Client: My target is a DUF1330 domain-containing protein from the PVC group of bacteria, possibly just one domain of it, and my binder is a nanobody.

Target sequence: MGGIDIAQYRGDNFKGLGYPPLKTWEDKRGGEALAAYILVRVELTDPEQYKKYTQETPAVIAQYGGKFIVRGGPIENMEGPEETARIVILEFPTMDDAKRFYHSEEYQRVRLLREGAAQVQLFAIDGYKG

Starting nanobody: QVQLQESGGGLVQAGGSLRLTCALSERDFDVDYLGWFRQPPGKEREFVASLYQDNGYTHYTDSVKGRFTISRDNAENTLYLQMNSLKTEDTAVYYCAAGLSWLRFIGGKPDYWGQGTQVTVSS

This is the structural model for those sequences.
Amino acid sequence: MGGIDIAQYRGDNFKGLGYPPLKTWEDKRGGEALAAYILVRVELTDPEQYKKYTQETPAVIAQYGGKFIVRGGPIENMEGPEETARIVILEFPTMDDAKRFYHSEEYQRVRLLREGAAQVQLFAIDGYKG
Amino acid sequence: QVQLQESGGGLVQAGGSLRLTCALSERDFDVDYLGWFRQPPGKEREFVASLYQDNGYTHYTDSVKGRFTISRDNAENTLYLQMNSLKTEDTAVYYCAAGLSWLRFIGGKPDYWGQGTQVTVSS
């Protein structure tokens, strides 16, 4: 079973067991490719309906290379107005990945599950290179 | 749907111990908080303890810190509240609860409630 990895291709541009897919981690528009983040503030109005949405999102997020780095975790308010929303932060390999996720047919279908169930602010932001 | 069923309440002497159990009807990745509330006689329901399912972070109301412990058995899909050094002031109906929002949860507005179990602490 695990004895063959089909790594005999070279110079070939196709498939079955061809070259790795084109990778987008190094989109060069404006400089180095950077991780990007989708930040979401959620004010729930129908938690039971919203739960149906949250059950479906992990698969679509992963399909586009994303991962949760914050998913509704406990909040310690330090300064300013109290943050009352459920906070989600997703990390994607690039801004283009984040955009493809959001605009994908898969996500847009899942997104309909949360219509009427929450007030949502959602935006993508570039990571910091430092 | 998430359904919560408490058990383990009863009559106990002050200074004693009691363990409450909450059976969950299904595992739910979208429910981030589990916890316990209580309603003392003649008072409104109040927060007791919470658990954030992803990493086990716990939070307790001040009056129970050091005496109560919240925990979960993932294999049995069961939430516990271990109550030690009980006081007559701990007399209340105890409710298991679940929710998605931290501040709604600790502010007394979880998304799901159990039916409650009576705990009576006698002097």

Where does it sit?

Consultant: The modelled site spans a helical stretch of the target from P47 to Q55, strand residues L44, R71 and R86, and loops including G72 to I75 and E82 to A85. Numbering is sequential along each chain, with no antibody scheme. Every structure and outcome here is computed, and none is confirmed by experiment.

Client: I'd welcome your opinion on whether Y52K, in CDR2, pushes affinity up or down.

Consultant: Far down, by prediction. The binder's Y52 lies against target G72, G73 and P74 and hydrogen-bonds to the backbone of R71. With lysine, the complex can't be placed reliably. A flexible, charged chain is probably a poor replacement for a flat ring here.

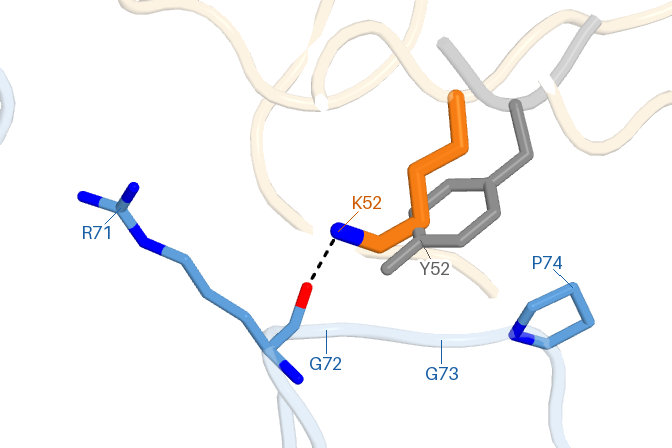
Y52K beside target R71 and G72 to P74, with the old side chain gray, the new one orange and target residues blue. Dashes in these pictures mark polar contacts in a single prediction; the description keeps to bonds found in a majority of the models.

Client: Assess whether the Y52F variant is likely to gain or lose affinity.

Consultant: Likely neither; predicted affinity holds. Phenylalanine gives up the hydrogen bond to target R71 but still covers G72, G73 and P74, suggesting that the ring matters more than the hydroxyl. We keep tyrosine.

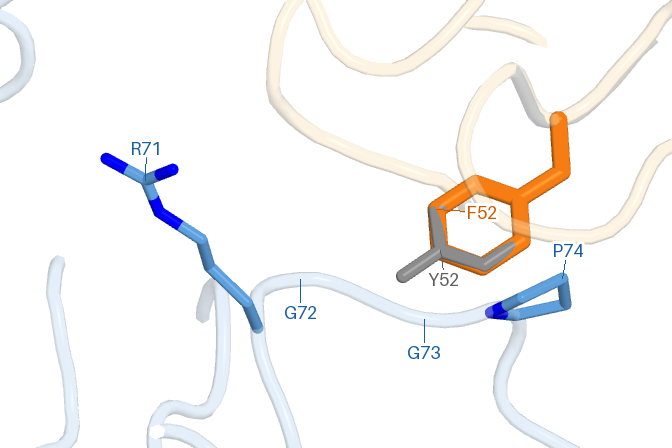
Y52F with target R71, G72, G73 and P74.

Client: Tighter or looser binding after Y52L?

Consultant: Much looser in the prediction, with no dependable pose. Hydrophobicity alone seems insufficient. Glycines leave the target's backbone exposed, and a branched leucine probably can't lie along it as a ring does.

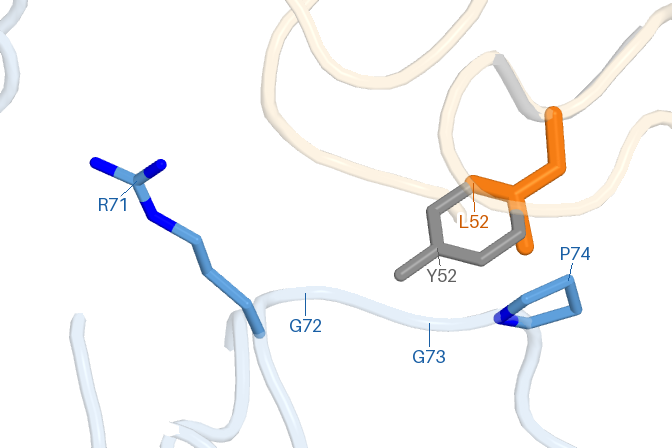
Y52L laid onto the earlier design's pose, with target R71 to P74.

Client: Consider Y112H, in CDR3. Does it raise, lower, or preserve binding?

Consultant: It lowers predicted binding. The binder's Y112 only grazes target P47, E48 and K51, yet with histidine the pose becomes uncertain. Such light contacts don't explain the loss. The starting nanobody remains the best design so far.

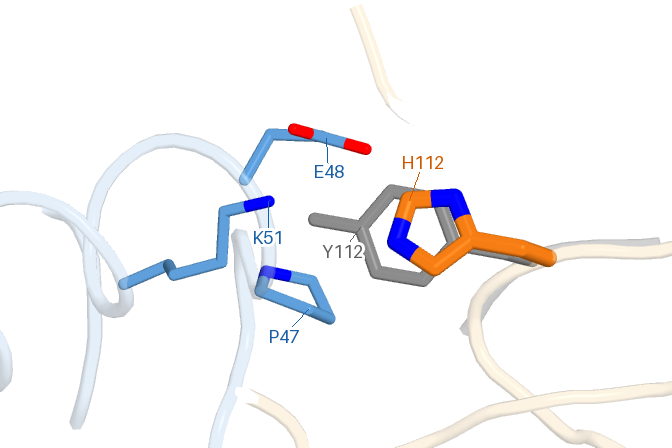
Y112H near target P47, E48 and K51.

Client: Would L103R, also in CDR3, push affinity up or down?

Consultant: Up, the prediction says. Leucine rests against target E82 and T84. Arginine keeps both contacts and adds a salt bridge to E82, while the binder's L100 gains contact with K51. A polar side chain plausibly suits this polar loop better. L103R joins the best design so far.

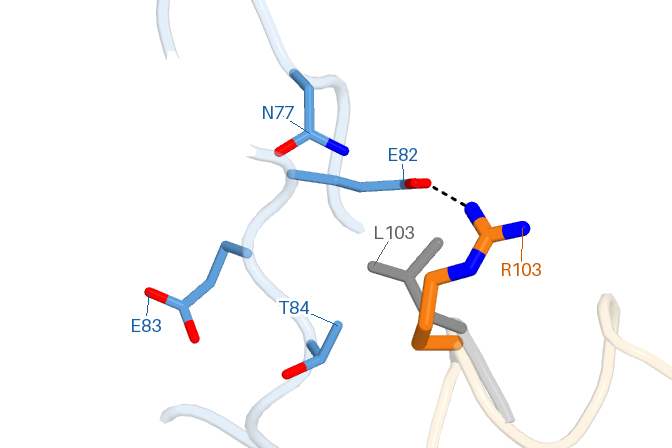
L103R with target N77, E82, E83 and T84.

Client: Is R103D then likely to gain or lose affinity?

Consultant: Likely neither; the computed result is about the same. Aspartate still touches target T84, but the salt bridge gives way to a like charge near E82, and the binder's Y112 loses contact with K51. So the bridge is unlikely to explain arginine's advantage; replacing leucine with something polar may matter more. Arginine stays.

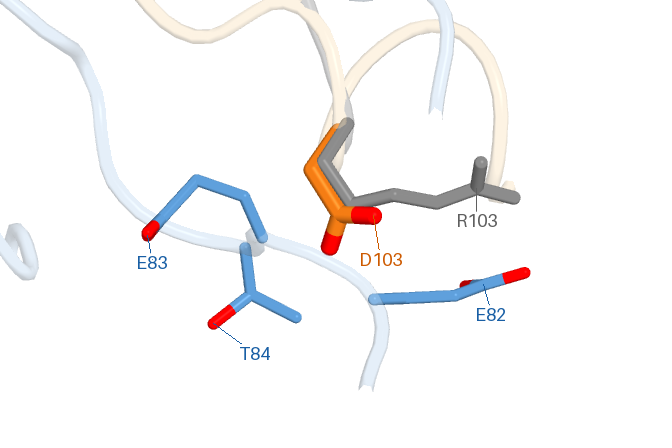
R103D with target E82, E83 and T84.

Client: Tighter or looser after W102Y, next door in CDR3?

Consultant: Tighter, as modelled. Both rings lie against target P74 and I75. Tyrosine drops tryptophan's hydrogen bond to the I75 backbone, and the binder's R103 loses its packing against E82, so the contacts don't account for the gain. Perhaps the smaller ring fits more easily. We carry W102Y forward.

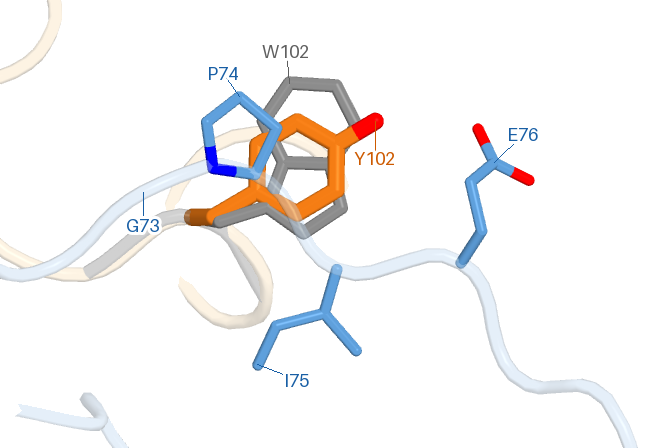
W102Y with target G73, P74, I75 and E76.

Client: Consider L100Y, in CDR3. Does it raise, lower, or preserve binding?

Consultant: It raises predicted binding. Leucine touches target L44 and K51, with a backbone hydrogen bond to R86. Tyrosine trades these for packing against L44, Y50 and R86, probably filling the space between helix and strands more fully.

In the binder's CDR1, E26 forms a salt bridge with K51, F29 meets K51 and D32 meets G72, though D30 leaves Q55. The best design so far is now L100Y/W102Y/L103R.

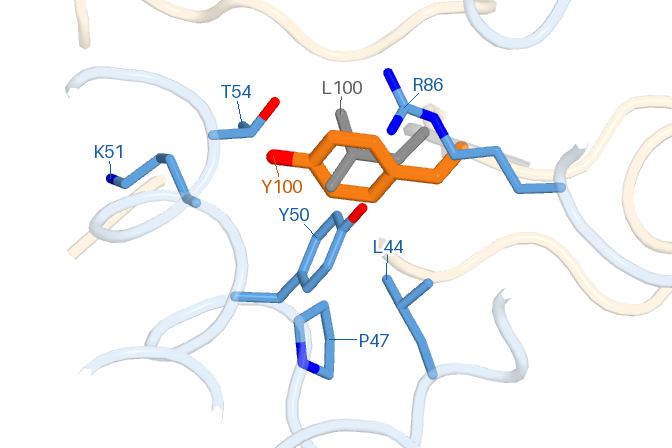
L100Y among target L44, P47, Y50, K51, T54 and R86.

Client: What's your opinion of G107R, further along CDR3: up or down?

Consultant: Neither direction, the prediction suggests. Glycine has no consistent contact with the target, while arginine reaches E82 to form a salt bridge. Exposed charge pairs compete with water and often add little, which may apply here. Glycine stays.

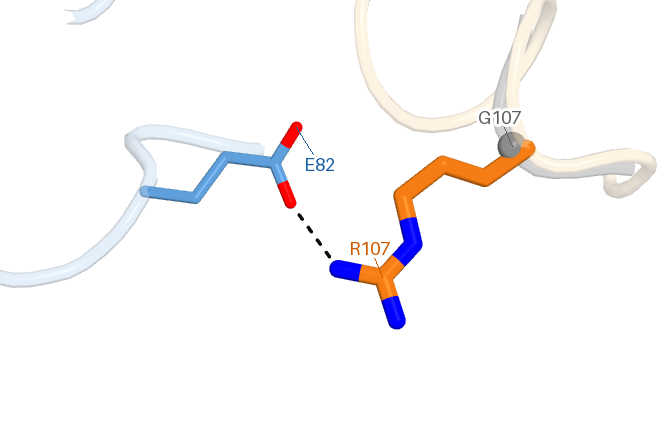
G107R with target E82.

Client: Assess Y100K for a likely gain or loss of affinity.

Consultant: A large predicted loss. Tyrosine nestles against target L44, Y50 and R86, whereas lysine yields no trustworthy pose. It would presumably bring a positive charge into a partly hydrophobic site flanked by K51 and R86, and take away the ring.

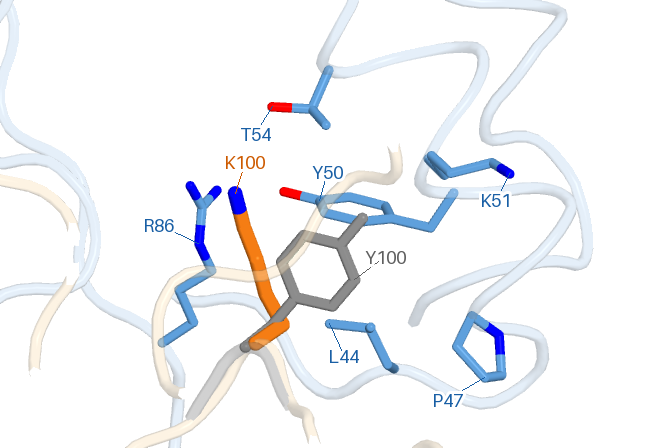
Y100K laid onto the earlier design's pose, with target L44, P47, Y50, K51, T54 and R86.

Client: Tighter or looser binding after Y102L?

Consultant: Far looser, by prediction. Leucine keeps target P74 but loses I75. The binder's F29 and D32 also lose their contacts with K51 and G72, and S101 its hydrogen bond to the T84 backbone. A ring at 102 may help seat the wider interface.

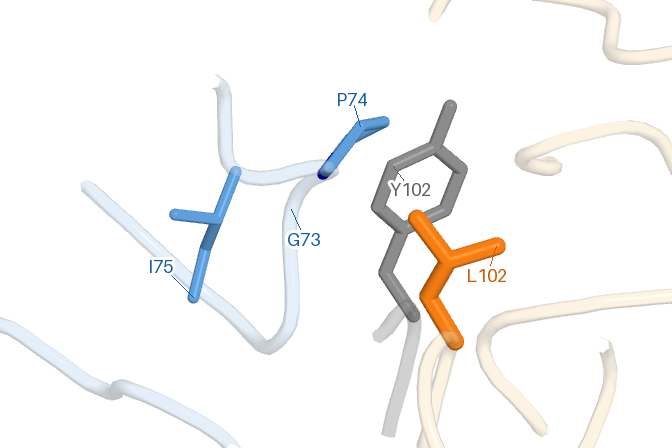
Y102L with target G73, P74 and I75.

Client: Does R104K, in CDR3, raise, lower, or preserve binding?

Consultant: It preserves predicted binding. Arginine only brushes target T84; lysine settles against it and forms a salt bridge with E43. This position seems too peripheral for those contacts to count, and we keep arginine.

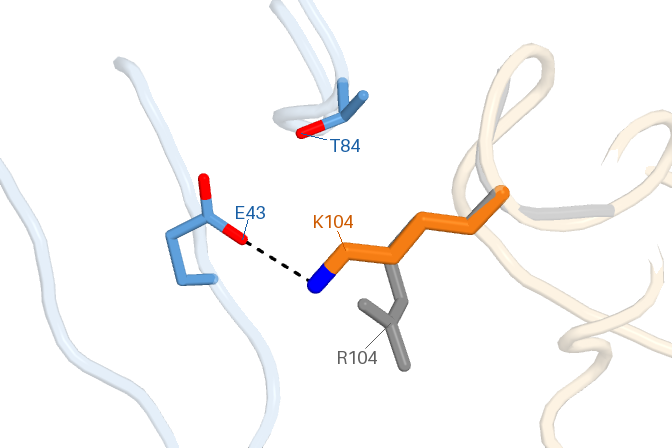
R104K with target E43 and T84.

Client: I'd welcome your view on whether D32Q, in CDR1, moves affinity up or down.

Consultant: Down, in the prediction. Aspartate touches target G72 and forms a salt bridge with R86. Glutamine offers R86 only a neutral hydrogen bond and leans on R71 instead.

The binder's D30 gains a salt bridge to R71 and Y100 a backbone hydrogen bond to R86, but Y52 loses G72, S101 its bond to T84, and R103 its packing against E82. I infer that a short, acidic side chain suits this spot between two target arginines. Aspartate stays.

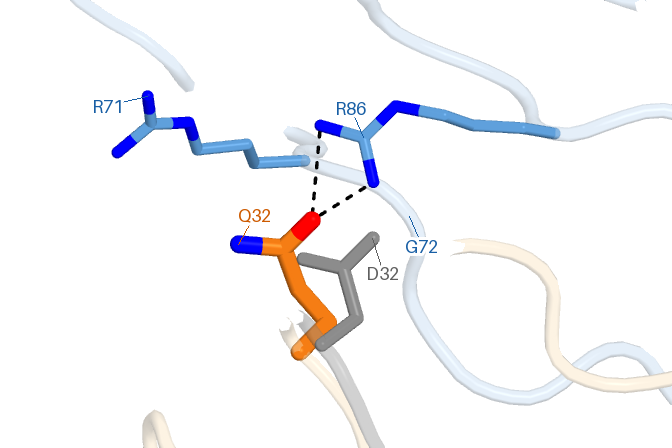
D32Q with target R71, G72 and R86.

Client: Is the Y100V variant likely to gain or lose affinity?

Consultant: It is predicted to lose a great deal. Valine touches target L44 and R86 but no longer Y50, and the binder's F29 and D32 lose their contacts with K51 and G72. With leucine workable and tyrosine better, the site appears to need reach as well as hydrophobic surface.

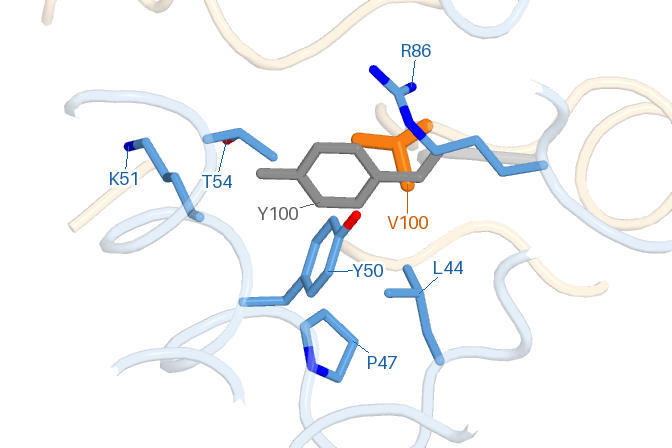
Y100V among target L44, P47, Y50, K51, T54 and R86.

Client: Tighter or looser after Y33H, in CDR1?

Consultant: Tighter, as computed. Tyrosine hydrogen-bonds to the backbone of target G72 and G73 and touches G72 and P74. Histidine keeps just the G72 bond and the P74 contact, while the binder's D30 gains a salt bridge to R71. The smaller ring may let CDR1 settle more favorably, though that is an inference. Y33H joins the best design so far.

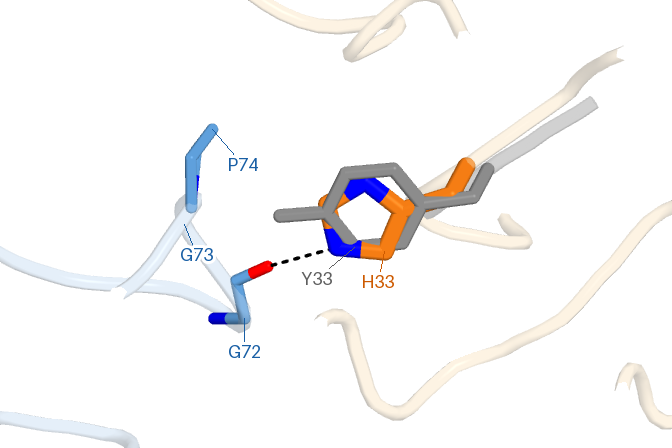
Y33H with target G72, G73 and P74.

Client: Consider Y102R. Does it raise, lower, or preserve binding?

Consultant: It sharply lowers predicted binding. Like leucine, arginine keeps target P74 and loses I75. The binder's Q1 and F29 lose E48 and K51, and R103 loses a hydrogen bond to the I75 backbone. Length evidently doesn't stand in for an aromatic face.

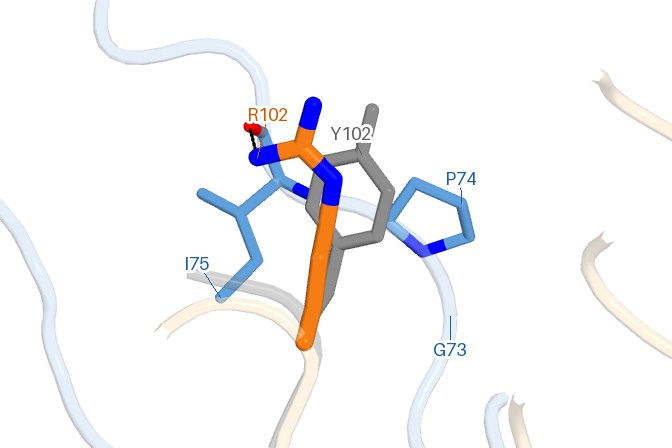
Y102R with target G73, P74 and I75.

Client: In your opinion, does Y52N push affinity up or down?

Consultant: Steeply down, by prediction. Asparagine retains only target P74, losing G72, G73 and the hydrogen bond to R71. It is probably too small to cover the loop; of the side chains tried here, only the aromatic ones hold up.

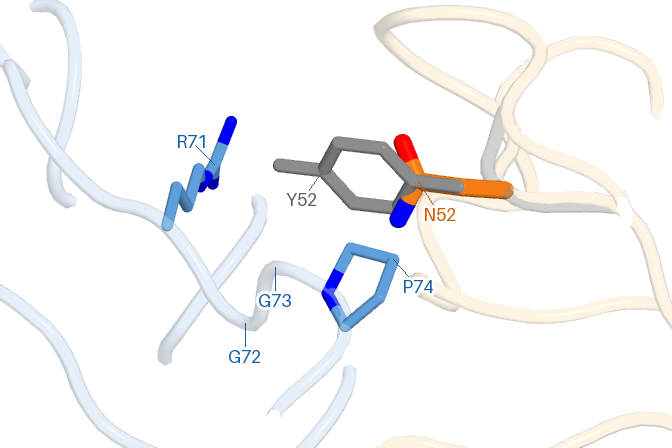
Y52N with target R71, G72, G73 and P74.

Client: Assess whether R104T is likely to gain or lose affinity.

Consultant: Likely neither; modelled affinity holds. Where arginine skims target T84, threonine hydrogen-bonds to its backbone, and the binder's S101 gains packing and a hydrogen bond to the R86 backbone. Added contacts again bring no clear benefit at this position, so arginine stays.

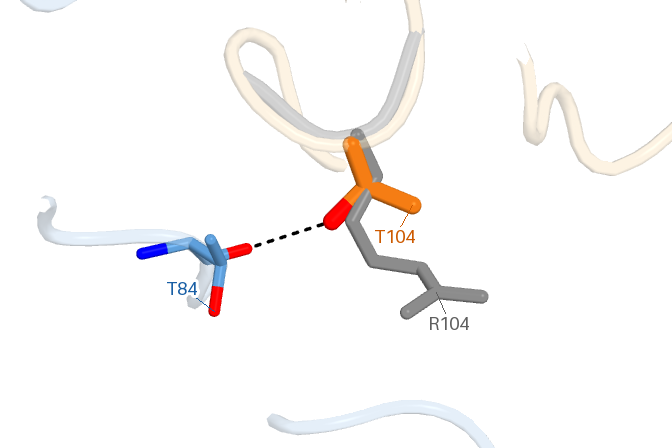
R104T with target T84.

Client: Which design comes out best overall?

Consultant: Y33H/L100Y/W102Y/L103R. It is predicted to bind far better than the starting nanobody, with a confidently modelled interface.

Its sequence: QVQLQESGGGLVQAGGSLRLTCALSERDFDVDHLGWFRQPPGKEREFVASLYQDNGYTHYTDSVKGRFTISRDNAENTLYLQMNSLKTEDTAVYYCAAGYSYRRFIGGKPDYWGQGTQVTVSS

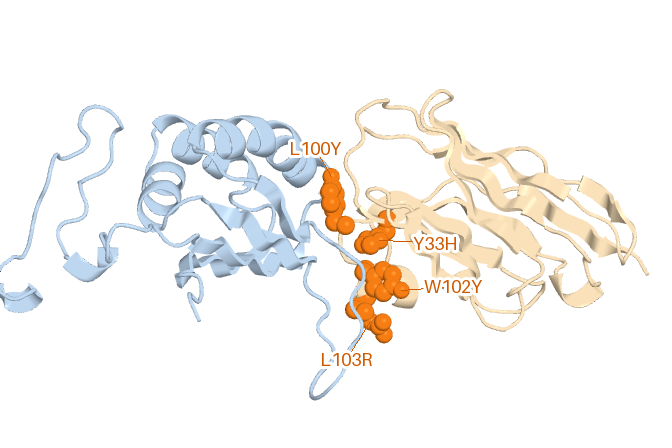
The whole final complex, target pale blue and binder pale orange, with side chains that differ from the start as orange spheres.

Client: So what does this target want from a binder?

Consultant: The predictions favor aromatic rings at three binder positions. At 52, tyrosine or phenylalanine covers target G72 to P74. At 102, tyrosine does better than tryptophan against P74 and I75. At 100, tyrosine does better than leucine among L44, Y50, K51 and R86.

Around those, they favor aspartate at 32 facing target R86, histidine over tyrosine at 33, and tyrosine over histidine at 112. Position 103 accepts either arginine or aspartate, while the substitutions tried at 104 and 107 make little difference.

They argue against giving up the ring at 52 or 102, putting a short or positive side chain at 100, or neutralizing 32. Nor do they reward contacts for their own sake: extra salt bridges at the rim leave predicted binding about where it is.